Recognition of the RQC P-site tRNA stabilizing factor by a nanobody

The starting design is a 120-residue nanobody (VHH) that sits against the RQC P-site tRNA stabilizing factor using all three CDR loops. All structures and binding outcomes here are computed predictions, and none comes from an assay.

Target sequence: MRLDKFMKVARLSKRRTVAKEALEAGRVLRAGHTLKPGYQVKSGDELEIHYARRIVTVRVLAVPERPGVRTDPATLYEVIAERAEDDLPPL

Starting design: QVQLQESGGGLVQPGGSLRLSCAASGSVSSIQNWGWYRQAPGKQREQVATIFGSGRTEYADSVKGRFTISRDNAKNTVYLQMNSLKPEDTAVYYCNAIVIDGDLDVSHSWGQGTQVTVSS

Modelled complex:
């Protein structure tokens, strides 16, 4: 499955076009290298995603061939790391 | 947006048990990591337990074998069963969720905190 499609199916992005734009902007990396929208996602991939205020690393758990009514997006990956530049804990 | 509300804190004797609950409302399908942190006076906030979307769990070493995290998807609630409590477990316990809303945004949602005091 293409990475831009996977990000939509997994709800890492609401729209495939938004995922494609983020990928073209270099905001998604694997092993320190930027990925393109057409990258073929594999189970076990660790993807570093640069969101607006946080950097999140996800591990891909499953890649569906056909997204269906039985696919829960939350089961497709785990968030294994995150950091924020400006996120302060509550006092 | 996700709102979290904790309950179940209180005063307990050493060796006692408590069960914390954290009910979620709002965009609950956007919760990825859900769990508990704690902060004792003068200390940094530390992770206690996390349950992932996959159902996998992680625990701080200091609580392994004593604490159990579980999730009830029908009630949108996560629980922390705390057994064999020690004075060192005295802290404010915070429910926390990592929320990904699909607009390439991620945030932490935090509860208000609930006090757990373990004292004779």
């Amino acid at each position: 499955m293409r990475l831009d499609k996977f990000m939509k199916v997994a709800r890492l992005s609401k729209r495939r076009t938004v995922a494609k734009e983020a990928l073209e902007a270099g905001r998604v990396l694997r092993a320190g290298h930027t990925l393109k929208p057409g990258y073929q996602v594999k189970s076990g991939d660790e993807l570093e995603i640069h969101y607006a205020r946080r950097i999140v690393t996800v591990r891909v758990l499953a890649v569906p061939e056909r997204p269906g009514v039985r696919t829960d997006p939350a089961t497709l990956y785990e968030v294994i790391a995150e950091r924020a530049e400006d996120d302060l804990p509550p006092l | 947006q996700v709102q979290l509300q904790e309950s179940g804190g209180g005063l307990v004797q050493p060796g006692g048990s408590l069960r914390l609950s954290c009910a979620a409302s709002g965009s609950v399908s956007s919760i990825q990591n859900w769990g508990w942190y704690r902060q004792a006076p003068g200390k940094q906030r530390e992770q206690v337990a996390t349950i992932f979307g996959s159902g996998r769990t992680e625990y701080a070493d200091s609580v392994k074998g004593r604490f159990t995290i579980s999730r009830d998807n029908a009630k949108n609630t996560v629980y922390l069963q705390m057994n064999s409590l020690k004075p060192e477990d005295t802290a404010v316990y915070y429910c926390n969720a990592i929320v990904i809303d699909g607009d390439l945004d991620v945030s932490h949602s935090w509860g208000q905190g609930t006090q757990v005091t373990v004292s004779s």

Numbering is sequential along each chain and follows no antibody scheme. In CDR1, Q32 hydrogen bonds to target Y77, and N33 to the backbone of target V79. In CDR2, F52, S54 and R56 gather around target E78. CDR3 spans a wider area: I100 rests on target L12 and Y77, G102 and D103 hold target K14, L104 and V106 lie against target Y51, and H108 hydrogen bonds to target E82.

Each design edits the baseline, the best nanobody so far, and its edits carry forward only if it becomes the new baseline.

1. With F52Y in CDR2 and G102S and V106F in CDR3, the design is predicted to bind worse. In the baseline, F52 rests on target E78, G102 shares a backbone hydrogen bond with target K14, and V106 fits against target Y51, R54 and V56. All three edits add bulk, so crowding is plausible, but no reliable pose emerges to show where.

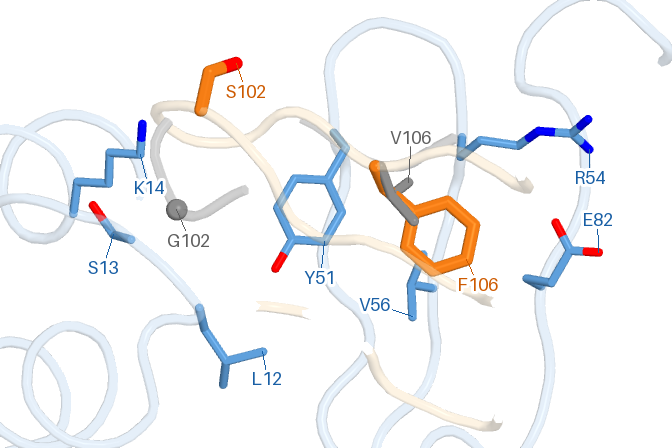
V106F and G102S near target K14, Y51, R54 and V56, with old side chains in gray, new ones in orange and target residues in blue. Only one of the repeated predictions is pictured each time, with dashes for its possible hydrogen bonds; some don't hold up in repeat predictions, and the text doesn't count them.

2. The single CDR1 edit Q32Y is predicted to be deleterious. Glutamine hydrogen bonds to target Y77 and lies against both Y77 and V79, whereas the tyrosine design cannot be placed with confidence. A rigid ring may suit this spot less well than a flexible chain with a polar tip.

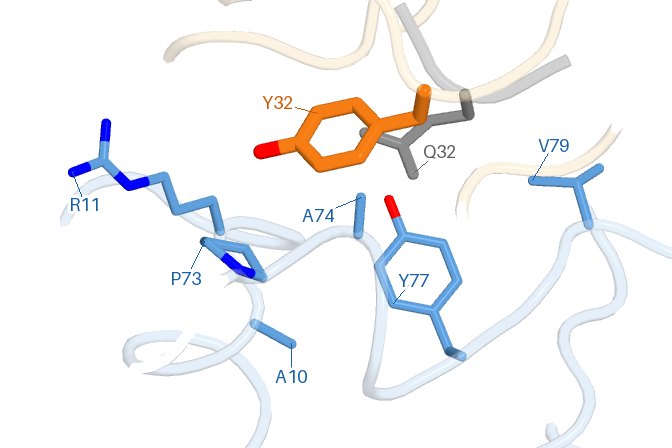
Q32Y beside target A74, Y77 and V79.

3. The CDR3 pair I98L and H108N is predicted to be neutral. Leucine settles against target V79 and E82, which isoleucine only grazes. Asparagine keeps the hydrogen bond to target E82 but gives up the histidine's packing, and binder Q32 loses its contact with target V79. The gains and losses appear to cancel, and the baseline stands.

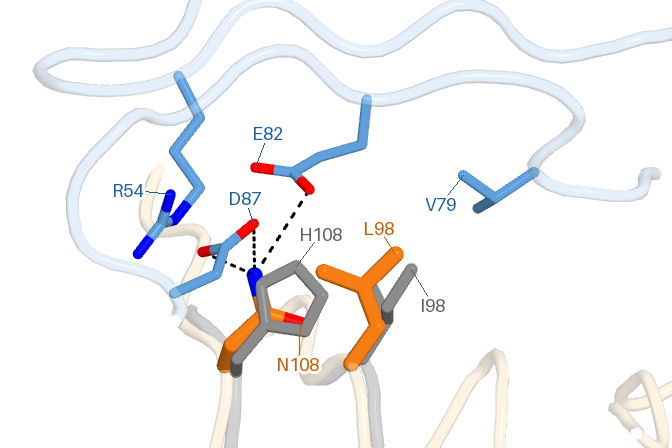
H108N and I98L near target R54, V79 and E82.

4. Combining R56Y in CDR2 with D105R in CDR3 makes predicted binding weaker. R56 forms a salt bridge with target E78, despite the nearby like charge of target R59, while D105 only brushes target Y51. The new pose is uncertain. Removing the salt bridge could be costly, as could adding positive charge to a loop that faces basic target residues.

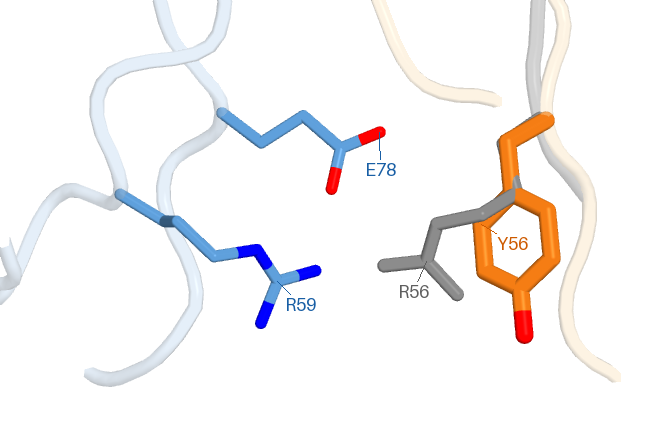
R56Y near target R59 and E78, with the variant laid onto the earlier design's pose.

5. A design carrying F52L in CDR2 and V106L and S107L in CDR3 underperforms in silico. It removes the ring that lies on target E78, reshapes the side chain against target Y51, R54 and V56, and adds a hydrophobic group where S107 has no steady partner. Without a dependable pose, the loss cannot be traced to one leucine.

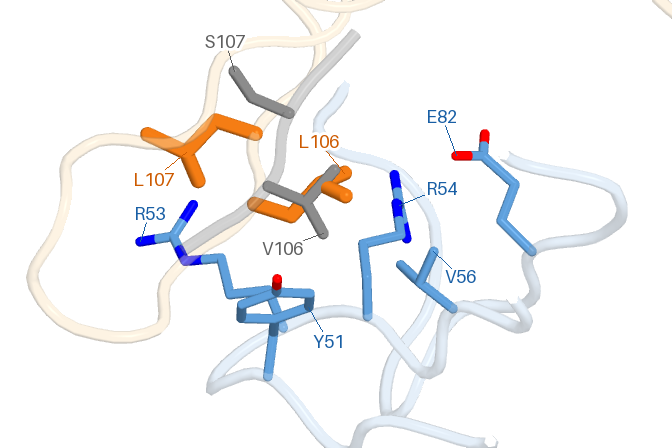
V106L and S107L near target Y51, R54 and V56.

6. L104D, alone in CDR3, is predicted to bind better. Leucine lies against target V18 and Y51; aspartate instead meets target A52 and hydrogen bonds to its backbone. A directed polar bond seems to be worth more here than the hydrophobic contact, and a negative charge may also suit the basic surroundings. This design becomes the baseline.

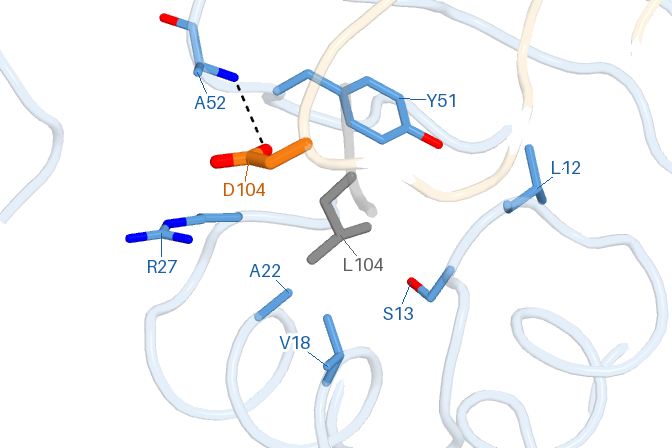
L104D among target V18, R27, Y51 and A52.

7. S29M in CDR1 with D104E in CDR3 leaves predicted binding about the same. Methionine gives up the serine's hydrogen bond to target R11 and finds no lasting replacement. E104 bonds to target A52 backbone to backbone and reaches target V18. The bond from S29 may therefore be dispensable, or its loss offset. Neither edit is kept.

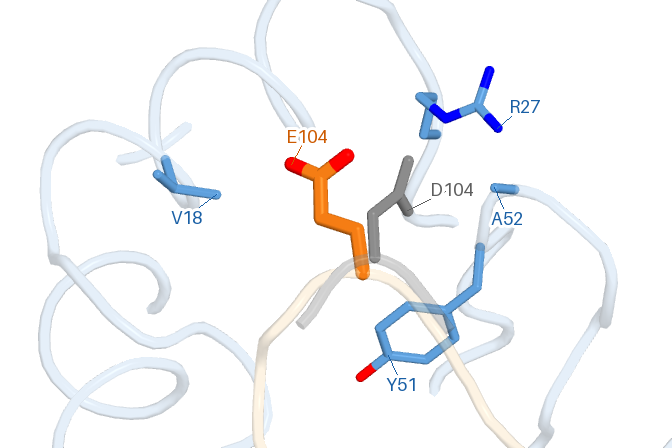
D104E near target V18, Y51 and A52.

8. The CDR3 edits D101G, D103F and D105K are together predicted to be deleterious. F103 finds a broad, largely hydrophobic patch of target M7, S13, V18, A22, I49 and Y51. However, target K14 loses both its salt bridge with D103 and its backbone bond with G102. Although D101 and D105 make only light contact, removing all three acidic groups and loosening the hold on K14 seems to outweigh the new packing.

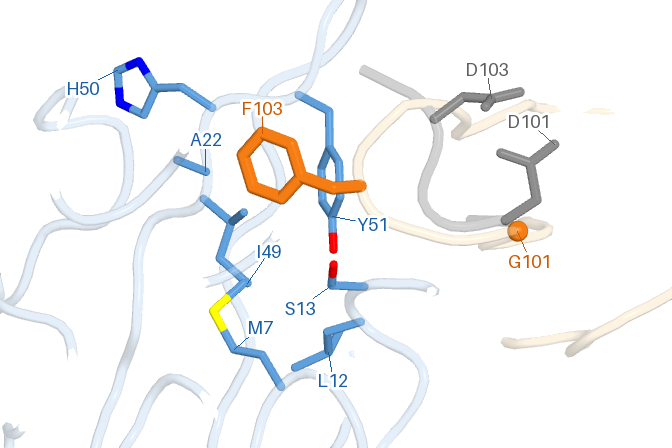
D103F and D101G near target M7, S13, I49 and Y51, with the old binder laid onto the new pose.

9. With S29G and N33F in CDR1 and D103A in CDR3, predicted binding is weaker. Each original residue makes a polar link: S29 to target R11, N33 to the backbone of target V79, and D103 to target K14. None of the replacements has a polar side chain, a possible explanation, although the complex is too uncertain to inspect.

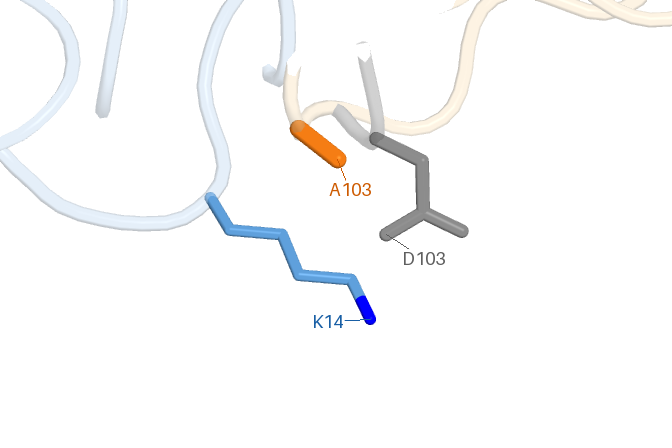
D103A beside target K14.

10. The CDR3 combination of D104L and V106W is predicted to bind far worse. It removes the aspartate that bonds to target A52 and puts a large indole where valine fits against target Y51, R54 and V56. No convincing pose results. Design 6 already shows leucine to be less favored at 104, and tryptophan may add crowding.

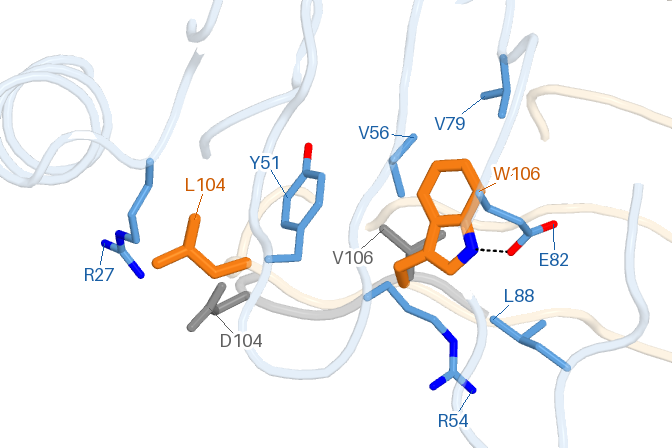
V106W and D104L near target Y51, R54 and V56.

11. On its own, the CDR3 edit G102S underperforms in silico. In the current baseline, glycine makes backbone hydrogen bonds with target R11 and K14; with serine, the nanobody has no well-defined placement. Glycine probably allows a turn or close approach that even a small side chain hinders, which may also contribute to the result of design 1.

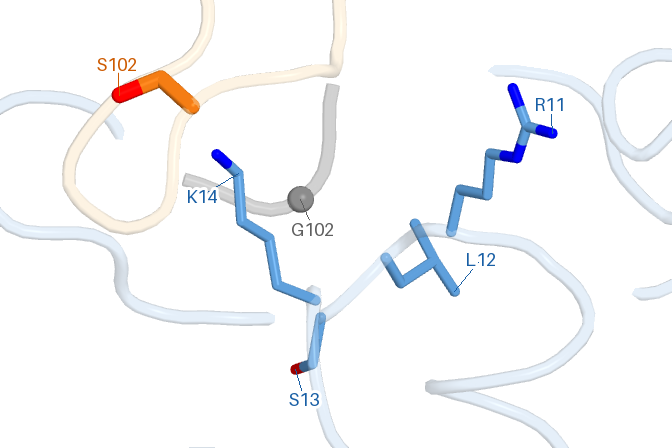
G102S near target R11, L12, S13 and K14, with the variant laid onto the earlier design's pose.

12. D104E, now alone in CDR3, is predicted to be neutral. Glutamate keeps a link to target A52 through its backbone, and neighboring binder D105 gains contact with target R53. As in design 7, the position appears to accept either acidic side chain. The baseline retains aspartate.

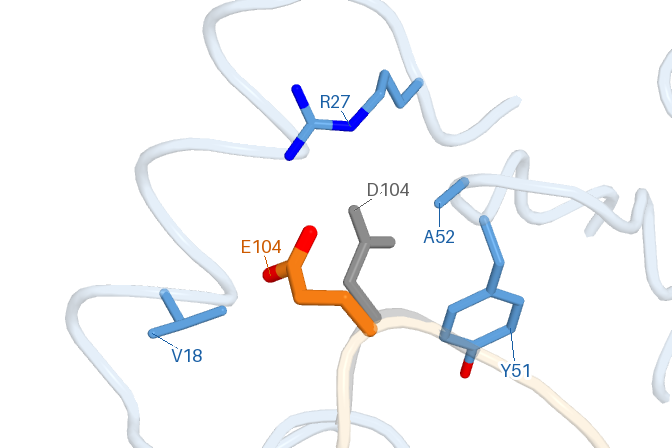
D104E among target V18, R27, Y51 and A52.

13. F52N in CDR2, joined by D104Y and D105E in CDR3, makes predicted binding much weaker. The design loses the ring against target E78 and the aspartate at target A52, and lengthens a side chain that skims target Y51 and R53. Disturbing two separate parts of the interface may explain the size of the drop, but there is no trustworthy pose to confirm it.

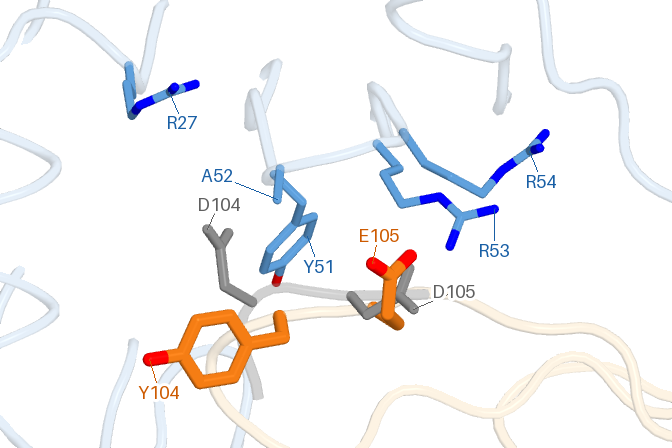
D104Y and D105E near target Y51, A52 and R53.

14. With Q32R in CDR1, G53S in CDR2 and D103E in CDR3, the design is predicted to bind far better. Arginine preserves the glutamine's contacts with target Y77 and V79 and extends to target A74. Where glycine hardly meets the target, S53 hydrogen bonds to the backbone of target A74 and Y77. E103 keeps the salt bridge with target K14. Adding bonds while conserving old ones is a likely source of the gain, though no edit is isolated. All three enter the baseline.

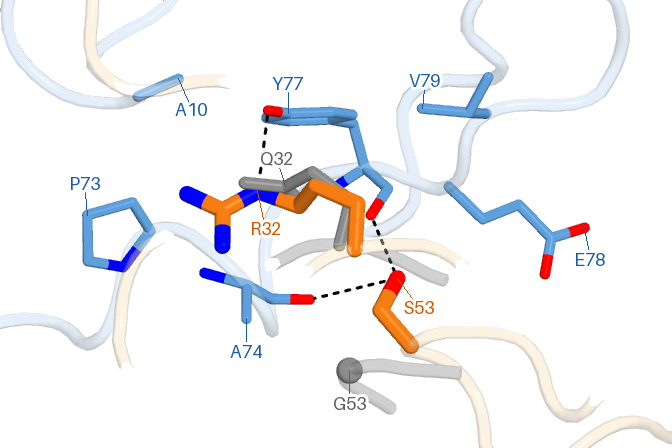
Q32R and G53S near target A74, Y77 and V79.

15. The CDR3 edit D101Q is predicted to be deleterious. D101 hydrogen bonds through its backbone to target R11, which glutamine scarcely reaches, and binder E103 also loses its salt bridge with target K14. Aspartate may help position the loop along this basic stretch, through its charge or its shape.

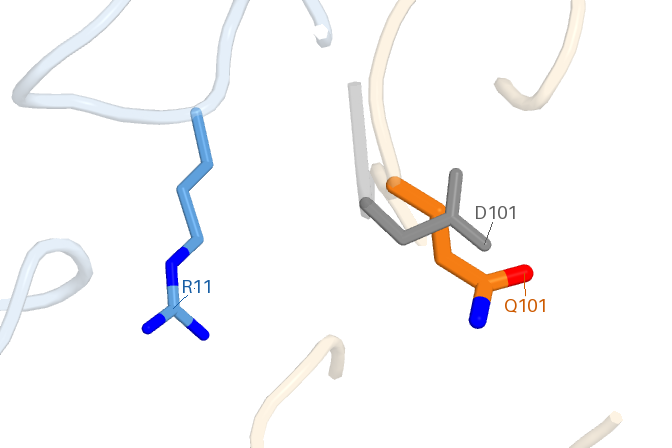
D101Q beside target R11.

16. A design with I98L, D101G and D104L, all in CDR3, underperforms by a wide margin in silico. L98 rests on target V79, and L104 on target V18 and Y51. Meanwhile, the hydrogen bonds from positions 101 and 102 to target R11 disappear, as does that from 104 to target A52, and E103 switches from target K14 to R15. As in design 8, extra hydrophobic contact seems a poor exchange for the loop's polar network.

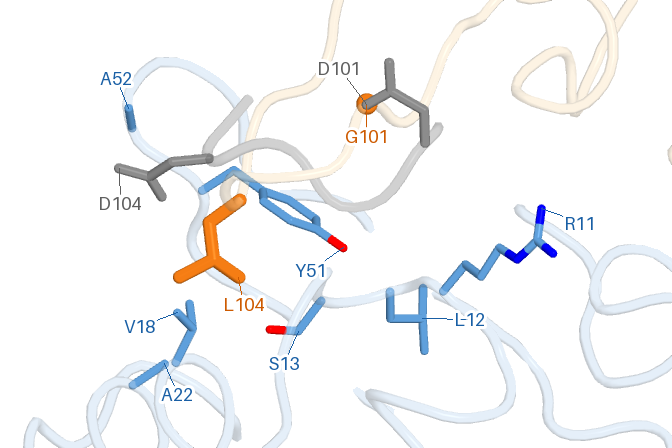
D104L and D101G near target R11, V18, Y51 and A52.

17. The CDR3 pair V99I and V106I outperforms the baseline in silico. Position 99 has no steady target contact before or after, and I106 keeps the valine's partners, target Y51, R54 and V56. The new contacts come from binder D105, which now lies against target Y51 and A52 and hydrogen bonds to the backbone of target R53. The slightly larger, still β-branched side chains may seat the loop more closely. Both edits carry forward.

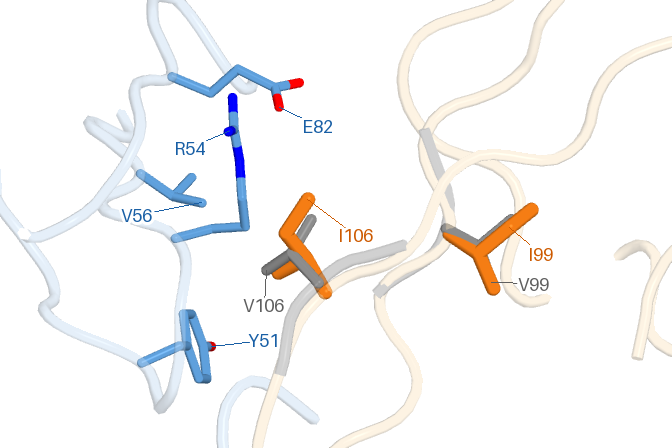
V106I and V99I with target Y51, R54, V56 and E82.

18. N33D in CDR1, S54G in CDR2 and D105P in CDR3 are together predicted to be strongly deleterious. In the baseline, N33 bonds to the backbone of target V79, S54 to target E78, and D105 to the backbone of target R53 and R54. The edited complex cannot be modelled confidently. Aspartate brings charge near an acidic strand, glycine removes a hydroxyl, and proline removes a backbone donor, so each could contribute.

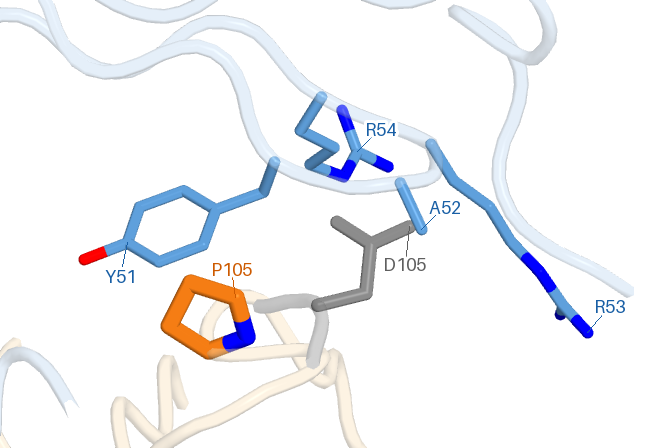
D105P beside target Y51, A52, R53 and R54.

19. With W34Y in CDR1 and I98G in CDR3, predicted binding is stronger. Neither new residue contacts the target steadily, and of the old pair only I98 grazes it, at V79 and E82. Instead, the pose shifts: binder N33 moves from target V79 to E82, S53 leaves target A74, and framework Y37 gains contact with target L91. Smaller side chains may let the nanobody resettle, but local contacts do not explain the gain. Both edits are kept.

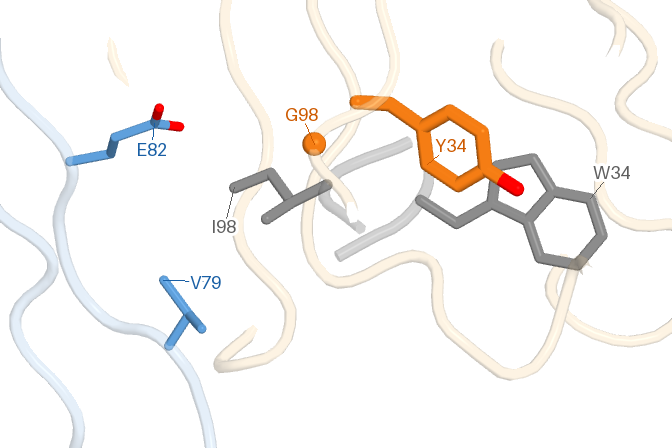
I98G and W34Y with target V79 and E82.

Design 19 is the best overall, with a confidently modelled interface and far stronger predicted binding than the start. It carries Q32R, W34Y, G53S, I98G, V99I, D103E, L104D and V106I.

Final design: QVQLQESGGGLVQPGGSLRLSCAASGSVSSIRNYGWYRQAPGKQREQVATIFSSGRTEYADSVKGRFTISRDNAKNTVYLQMNSLKPEDTAVYYCNAGIIDGEDDISHSWGQGTQVTVSS

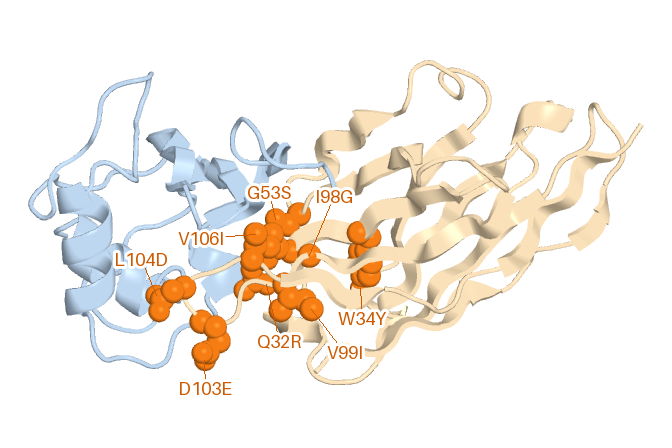
The whole final complex, with the target in pale blue, the binder in pale orange and side chains that differ from the start as orange spheres.

The predictions favor a binder that hydrogen bonds to this target's exposed backbone and packs closely around those bonds. Along the target strand from Y77 to E82, they favor a long, flexible polar residue at binder position 32 and small hydrogen-bonding residues at 33, 53 and 54. In the final pose, S53 and S54 bond to the backbone of target V79, R56 bonds to that of target I80, and N33 and H108 share target E82. The ring of F52 covers target V79 to E82, while Y37, H108 and W110 surround target L91.

At the basic target loop from R11 to K14, the predictions favor an acidic CDR3 with aspartate at 101, glycine at 102 and acidic residues at 103 and 104. D101 and G102 hold target R11, I100 rests on target L12, and D104 ends up bonded to the backbone of target K14, although the earlier salt bridge from 103 is absent in the final pose. Position 106, against target R54 and V56, fares best with valine or isoleucine.

The predictions disfavor tyrosine at 32, glutamine at 101, serine at 102 and leucine at 104. On the less direct evidence of combined edits, they also argue against replacing F52, placing a large ring at 106, or trading the acidic groups and backbone bonds of CDR3 for more hydrophobic surface.